Nanobody design against Vibrio pyrimidine/purine nucleoside phosphorylase

The surface that the binder covered on Vibrio pyrimidine/purine nucleoside phosphorylase consisted mostly of beta strands, with aromatic and aliphatic side chains lying among charged ones. The binder was a nanobody, a single antibody domain with three binding loops, CDR1 to CDR3. All structures and effects on binding described here came from computation, and none was measured.

Target sequence: MQEFEELKYVQSFIFFDGKSLIRDFVDPTGRKISYGFMLKGKFIWKAIGIERFSIFSGEAIFLFEGATVSVGAGEHVTIPHDVEFVVEVTSDLDYRCDYE

Starting nanobody sequence: EVQLVESGGGLVQPGRSLTLSCAASGFTISGKIMGWYRQAPGKQRELVAAILNDVAIYIDSVRGRFTISRDNAKNSIYLQMNSLRPEDTALYYCARIINYRGGGREKVYWGQGTQVTVSS

A model of the two together, with the target as the first chain:
Amino acid sequence: MQEFEELKYVQSFIFFDGKSLIRDFVDPTGRKISYGFMLKGKFIWKAIGIERFSIFSGEAIFLFEGATVSVGAGEHVTIPHDVEFVVEVTSDLDYRCDYE
Amino acid sequence: EVQLVESGGGLVQPGRSLTLSCAASGFTISGKIMGWYRQAPGKQRELVAAILNDVAIYIDSVRGRFTISRDNAKNSIYLQMNSLRPEDTALYYCARIINYRGGGREKVYWGQGTQVTVSS
């Protein structure tokens, strides 16, 4: 028997004239997961709870609470509870966001 | 109680400029996402510009013509609109943007709006 992580699709959003796509899912335990991308550019977001961004491809700089964090493929960054933050995308960013 | 009060709208000729102002009360704007939305007749309300501290973003149709700014001491934001076009005609709303990412509920507090009409 193979086990697969099954995600239930919830909704999709397109922001900033197609520069950001977010697809929301729920895992079998009821936890929210988002898969999305951000094209090269600047983005302003607010975290929903604690958010962990895991990067599949691209490069970006996350700016929050005086910190500057550069990330690329295979790296991750965690945004504190409900913090408002900037993402400066220097190469089109493909990512997953986990929520706590 | 959160309140956002816009001012500065009016009737202007194409190519002219206007400055919109928004005074916020009930919260401090420092460190919070603020923005401007607009709604043209028969269309959905759309984001025009947003600002977090000293970083601003714009939709493509206004980039280079509009400038969002903030004055923390006056607890206010502004929208400088240059080179106005008839398609900029809309009701402009000051907004406190709490969440516009999918997966959470979008929460935006609105003002009453200020009308901008660009006509010959």

Residues are numbered sequentially along each chain, without an antibody numbering scheme. At each step, a script mutated the best design so far, called the reference, and the variant was compared with it.

Step 1 combined Lys32Val in CDR1 with Arg101Phe in CDR3, and was predicted to impair binding severely. The nanobody's Lys32 had only grazed target Glu84, but Arg101 had lain against target Ile22, Trp45 and Phe53 and formed a salt bridge with Glu51. The variant could not be placed reliably on the target. Phenylalanine offers nonpolar surface but no charge, so losing the salt bridge was a plausible cause, although the two mutations were not separated. The starting design remained the reference.

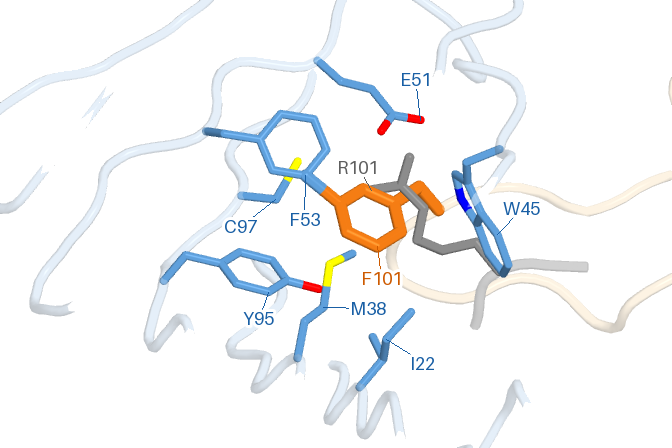
Arg101Phe near target Ile22, Trp45, Glu51 and Phe53, with the old side chain in gray, the new one in orange and target residues in blue. Throughout, dashed lines are the polar contacts of just the one model drawn; the description keeps to bonds found in a majority of the models.

Step 2 introduced Ile33Arg in CDR1 and Gly102Pro in CDR3, which together were also predicted to impair binding greatly. The nanobody's Ile33 had rested on target Ile44, Trp45 and Glu84, with a backbone hydrogen bond to Glu84, while Gly102 had lightly touched an area that included target Asp24 and Tyr99. No dependable model of the complex emerged. A charge beside nonpolar residues or a proline restricting the loop could each have been responsible, and both mutations were dropped.

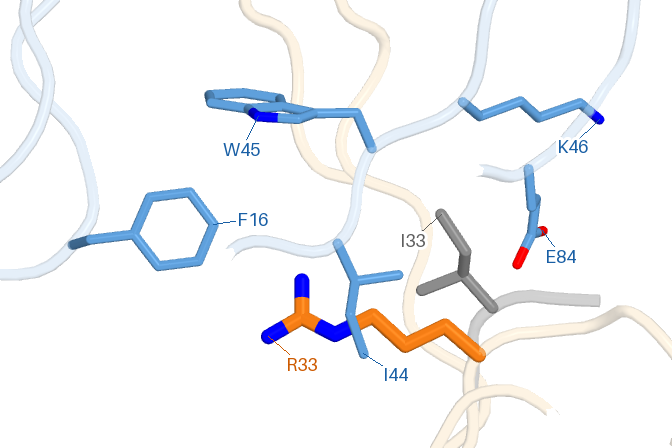
Ile33Arg beside target Ile44, Trp45, Lys46 and Glu84.

In step 3, the single CDR3 mutation Asn99Ile was predicted to improve binding. The asparagine had made only marginal contact with target Lys46. Isoleucine settled against target Phe15, Phe16, Ile44 and Trp45, and its backbone formed a hydrogen bond with that of Lys46. Covering this hydrophobic patch probably accounted for the gain. Nearby, the nanobody's Arg101 picked up contacts with target Tyr95 and Cys97, while its Ile57 left target Phe16 and its framework Asp60 lost a salt bridge to target Lys19. This variant became the reference.

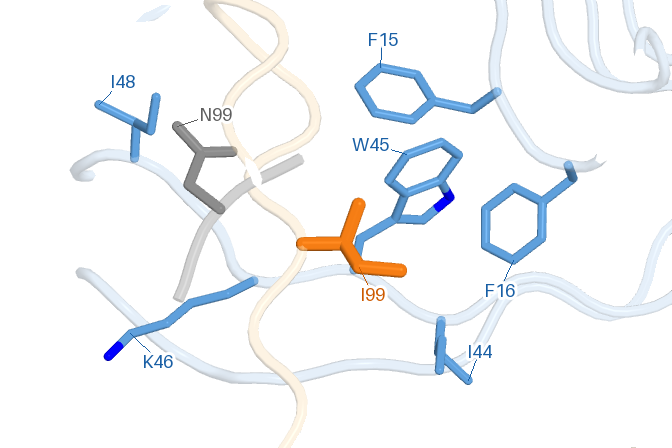
Asn99Ile among target Phe15, Phe16, Ile44, Trp45 and Lys46.

Step 4, Arg96Tyr in CDR3, was predicted to impair binding. Arg96 had formed a salt bridge with target Glu84, though it also sat close to the like charge of target Lys46. Tyrosine scarcely reached Glu84, which suggested that the salt bridge was worth more than any relief from repulsion. Arg96 was retained.

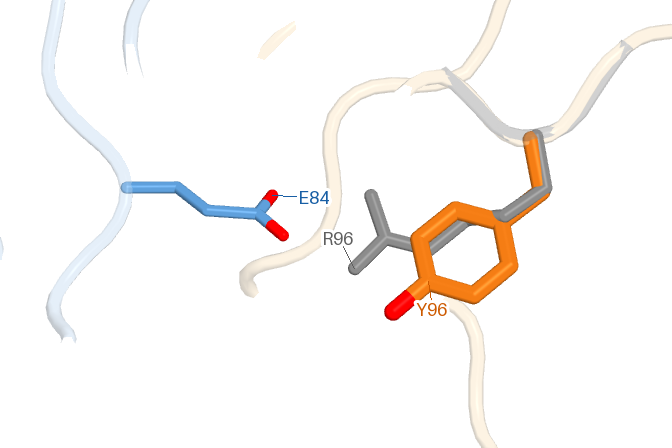
Arg96Tyr next to target Glu84.

Predicted binding was essentially unchanged by Val55Asn, the CDR2 mutation of step 5. Valine had leaned on target Leu63 and Val86, whereas asparagine only brushed them. That small hydrophobic contact apparently contributed little, and the reference kept its valine.

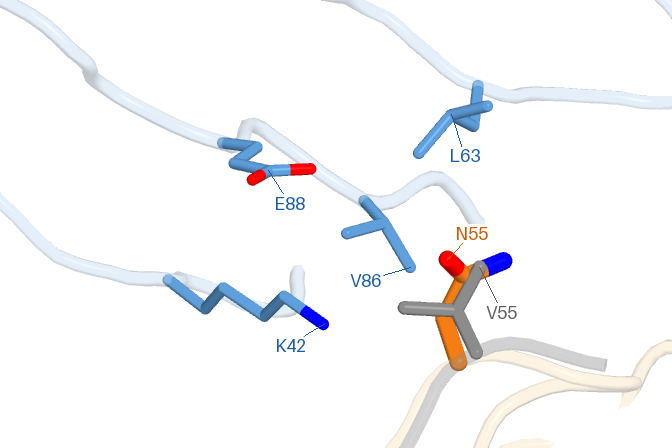
Val55Asn near target Lys42, Leu63 and Val86.

Step 6 paired Ala56Arg in CDR2 with Tyr100Val in CDR3 and likewise left predicted binding about the same. Ala56 had made a backbone hydrogen bond to target Lys42, which the arginine hardly touched. Tyr100 had covered target Lys46 and Ile48, and valine kept only Ile48. Unless the two effects cancelled, neither the hydrogen bond nor the aromatic ring seemed essential. The pair was not carried forward.

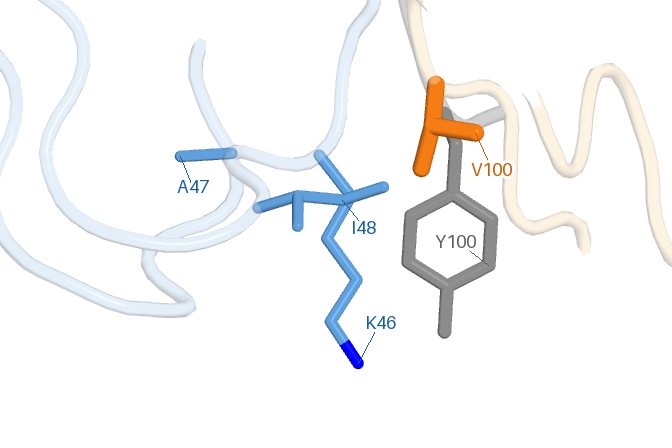
Tyr100Val alongside target Lys46, Ala47 and Ile48.

Arg96Asn, in step 7, was predicted to impair binding. The short, neutral side chain gave up the salt bridge to target Glu84 and found no lasting contact in its place. A large aromatic residue and a small polar one had now both fallen short of arginine, pointing to a need for positive charge within reach of Glu84. The reference stayed as it was.

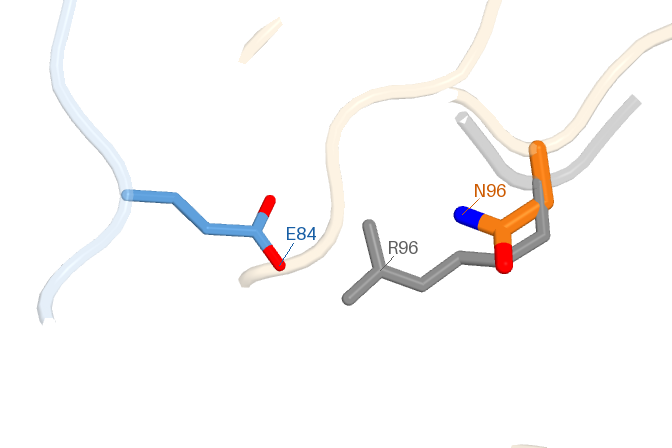
Arg96Asn next to target Glu84.

Step 8 made the CDR3 mutation Gly102Leu, which was predicted to improve binding. Glycine, having no side chain, had only skimmed the surface. Leucine fitted against target Asp24, Lys32, Ile48 and Tyr99, probably filling space beside the isoleucine, the aromatic ring and the hydrocarbon stem of the lysine. Elsewhere, the nanobody's own Lys32 came to rest on target Glu84, and its Arg101 lost the hydrogen bond to target Tyr95. Leu102 joined Ile99 in the reference.

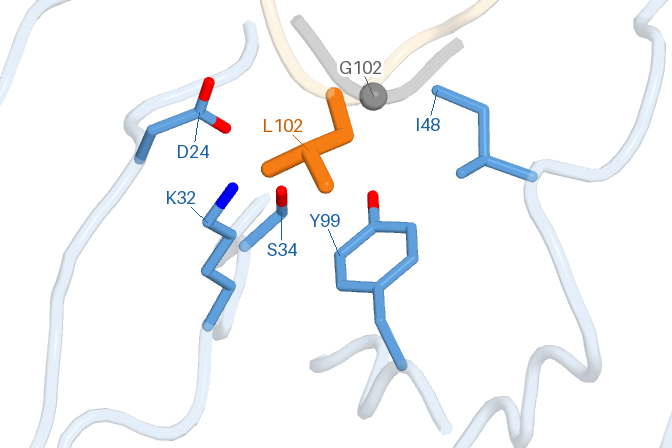
Gly102Leu among target Asp24, Lys32, Ile48 and Tyr99.

In step 9, Lys32His in CDR1 and Gly104Ile in CDR3 were predicted to impair binding sharply. Histidine preserved the lysine's contact with target Glu84 and added a hydrogen bond to it. Gly104 had been in faint contact with target Phe13 and Phe15, and isoleucine made no consistent contact at all. These differences did not explain so large a loss. The lysine's charge or the glycine's backbone freedom may have mattered, and both original residues were kept.

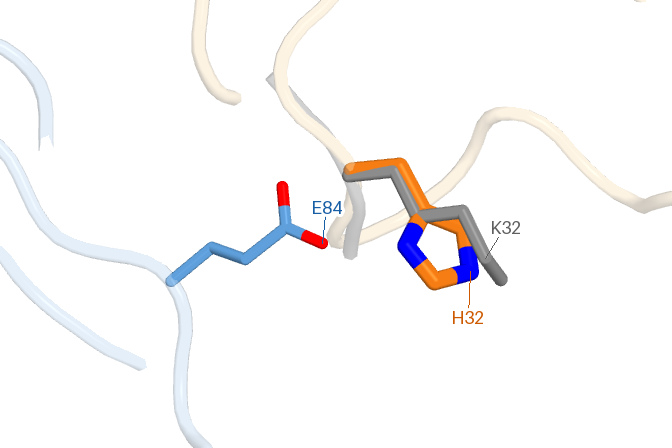
The nanobody's Lys32His beside target Glu84.

Step 10 brought together Leu52Lys in CDR2 and Leu102Ile in CDR3, and predicted binding was again heavily impaired. Leu52 had lain on target Glu84, Phe85 and Val86, and lysine lost Phe85. Ile102 touched the same target residues as the leucine had. The nanobody's Asp60 regained its salt bridge with target Lys19, while its Lys32 slipped off target Glu84. Partly burying a charge at position 52 or branching closer to the backbone at 102 might have been costly, but the contacts did not settle the matter. Neither mutation was adopted.

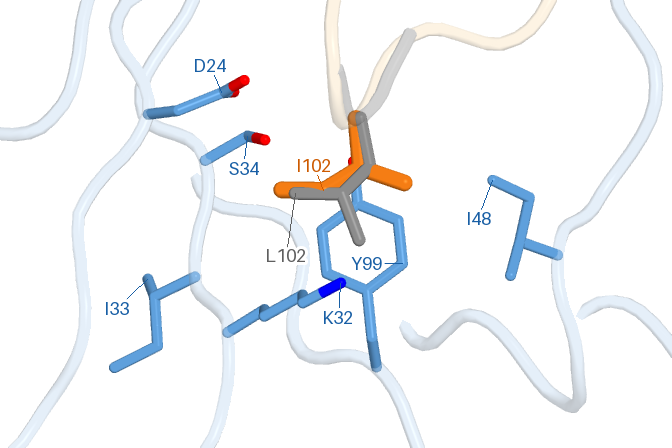
Leu102Ile among target Asp24, Lys32, Ile48 and Tyr99.

Ile33Asn in CDR1 and Tyr100Met in CDR3, tried together in step 11, were predicted to improve binding. Asn33 stayed on target Ile44 but lost the isoleucine's packing and backbone hydrogen bond with Glu84. Met100 held on to target Lys46 and Ile48, though not Ala47. The nanobody also shifted on the target: its Leu52 moved from target Glu84, Phe85 and Val86 to Phe16, and its Asn53 came against target Phe16, Lys42 and Phe43. Since the mutated residues gained no partners, the benefit may have come from this reseating of CDR2. Neither could be credited alone, and both entered the reference.

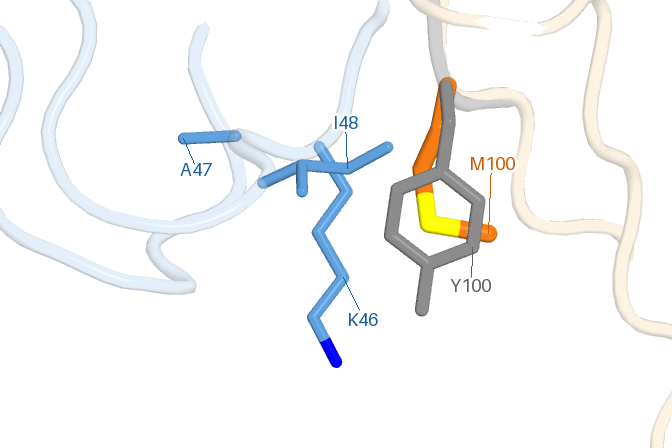
Tyr100Met alongside target Lys46, Ala47 and Ile48.

Step 12 placed tyrosines in CDR1 and CDR2, Asn33Tyr and Leu52Tyr, and was predicted to impair binding strongly. Tyr33 kept target Ile44 and restored the backbone hydrogen bond to Glu84. Tyr52 exchanged target Phe16 for Ile44, Glu84, Phe85 and Val86, and hydrogen bonded to the Glu84 backbone. The nanobody's Val55 and Ile57 gained contacts too, but its Asn53 left target Phe16 and Lys42, and its Lys32 left target Glu84. The bulkier pair seemed to push CDR2 back toward its earlier position, at a cost that the new contacts did not repay. The reference was unchanged.

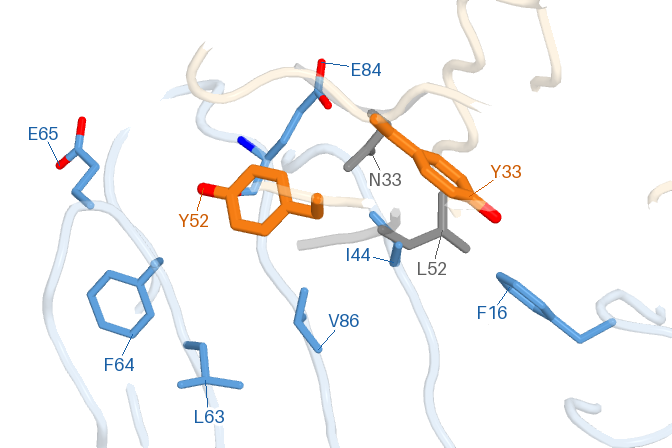
Leu52Tyr and Asn33Tyr near target Phe16, Ile44, Glu84 and Val86, with the old binder superimposed on the new pose.

The CDR3 mutation Ile99Phe, in step 13, made no appreciable difference to predicted binding. Phenylalanine touched target Phe15, Phe16 and Trp45 as isoleucine had, and preserved the backbone hydrogen bond with Lys46, while the nanobody's Arg101 gained contact with target Cys97. The patch appeared to accept either an aliphatic or an aromatic side chain. Ile99 stayed in the reference.

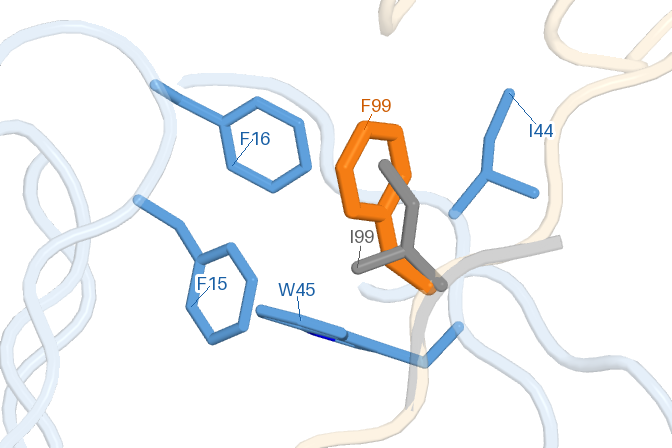
Ile99Phe among target Phe15, Phe16, Ile44 and Trp45.

Step 14, Arg101Pro in CDR3, was predicted to impair binding drastically. Arginine had stretched along target Phe15, Ile22, Trp45 and Phe53, with a salt bridge to Glu51 and a hydrogen bond to Tyr99. With proline, the modelling found no trustworthy bound arrangement. Proline lacks arginine's reach and charge, and it also constrains the backbone. In line with step 1, the site seemed to need a long side chain with a positive tip, and Arg101 remained.

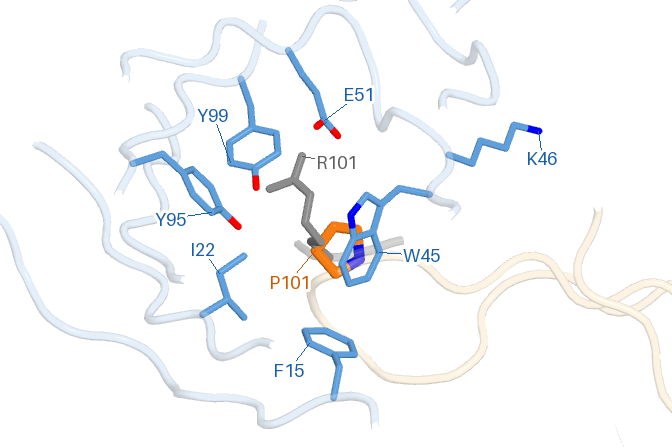
Arg101Pro near target Phe15, Ile22, Trp45 and Glu51, with the variant superimposed on the reference pose.

In step 15, Leu102Arg in CDR3 was predicted to impair binding by a wide margin. Leucine had been seated on target Asp24, Ile48 and Tyr99, whereas the variant's position on the target was uncertain. Although Asp24 offered a possible charge partner, arginine was probably too long or too polar for this spot. The mutation was discarded.

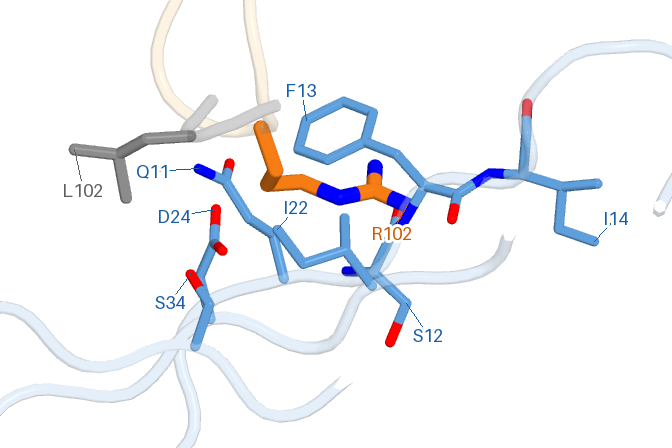
Leu102Arg near target Gln11, Phe13, Asp24 and Ser34, with the variant superimposed on the reference pose.

Step 16 combined Asp54Trp in CDR2 with Leu102Val in CDR3, a pair predicted to impair binding. Tryptophan gave up the aspartate's salt bridge with target Lys42 and lay on target Leu63 instead. Valine kept target Ile48 and Tyr99 but traded Asp24 for target Lys32. Much as in step 12, the nanobody's residue 52 moved to target Ile44 and Glu84, and its Asn53 lost target Phe16 and Lys42. The salt bridge may have helped hold CDR2 in place, though the smaller side chain at 102 could also have contributed. Neither mutation was kept.

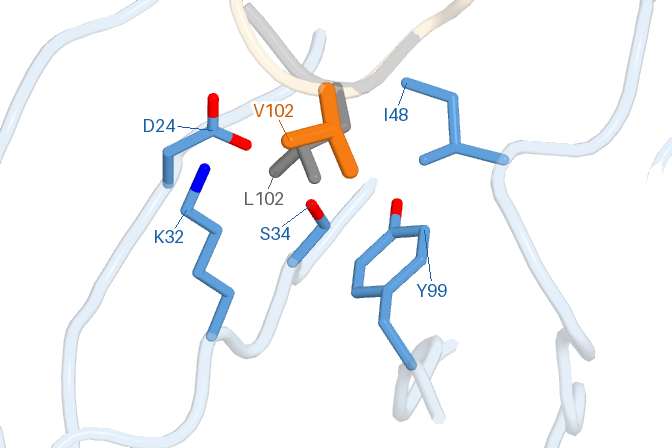
Leu102Val among target Asp24, Lys32, Ile48 and Tyr99.

The best design overall was therefore the reference set in step 11, carrying Ile33Asn, Asn99Ile, Tyr100Met and Gly102Leu. It was predicted to bind far better than the starting nanobody, and its interface was modelled with confidence.

Final nanobody sequence: EVQLVESGGGLVQPGRSLTLSCAASGFTISGKNMGWYRQAPGKQRELVAAILNDVAIYIDSVRGRFTISRDNAKNSIYLQMNSLRPEDTALYYCARIIIMRLGGREKVYWGQGTQVTVSS

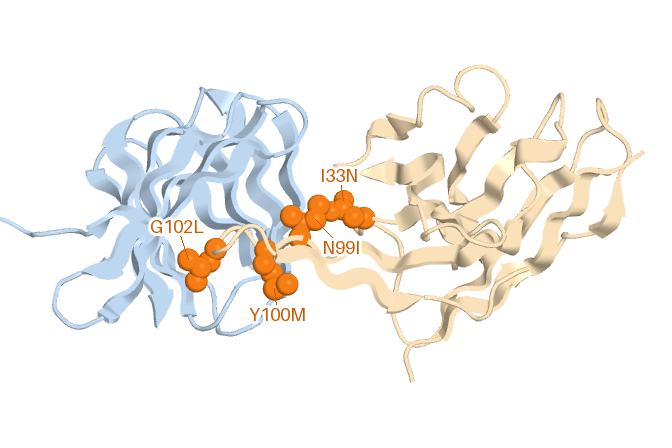
The whole final complex, with the target in pale blue, the nanobody in pale orange and the side chains that differ from the start as orange spheres.

Taken together, the predictions favored an interface carried mainly by CDR3. They called for a hydrophobic residue at 99, either isoleucine or phenylalanine, over target Phe15, Phe16 and Trp45, with its backbone paired to Lys46. Arginine was preferred at 101, crossing the target's aromatic residues to reach Glu51, and at 96, facing target Glu84. Leucine was the best residue tried at 102, against target Asp24, Ile48 and Tyr99. Position 100 seemed more tolerant, with tyrosine, valine and methionine all reaching target Ile48. In support, the favored arrangement put the nanobody's Lys32 on target Glu84, Asn33 on target Ile44, Leu52 and Asn53 on target Phe16, and Asp54 against target Lys42.

The predictions argued against removing the positive charge at 96 or 101 and against putting arginine at 102. On the weaker evidence of paired mutations, they also disfavored replacing the nanobody's Lys32 or Gly104, and placing bulky or positively charged side chains at its positions 33 and 52, or tryptophan at 54.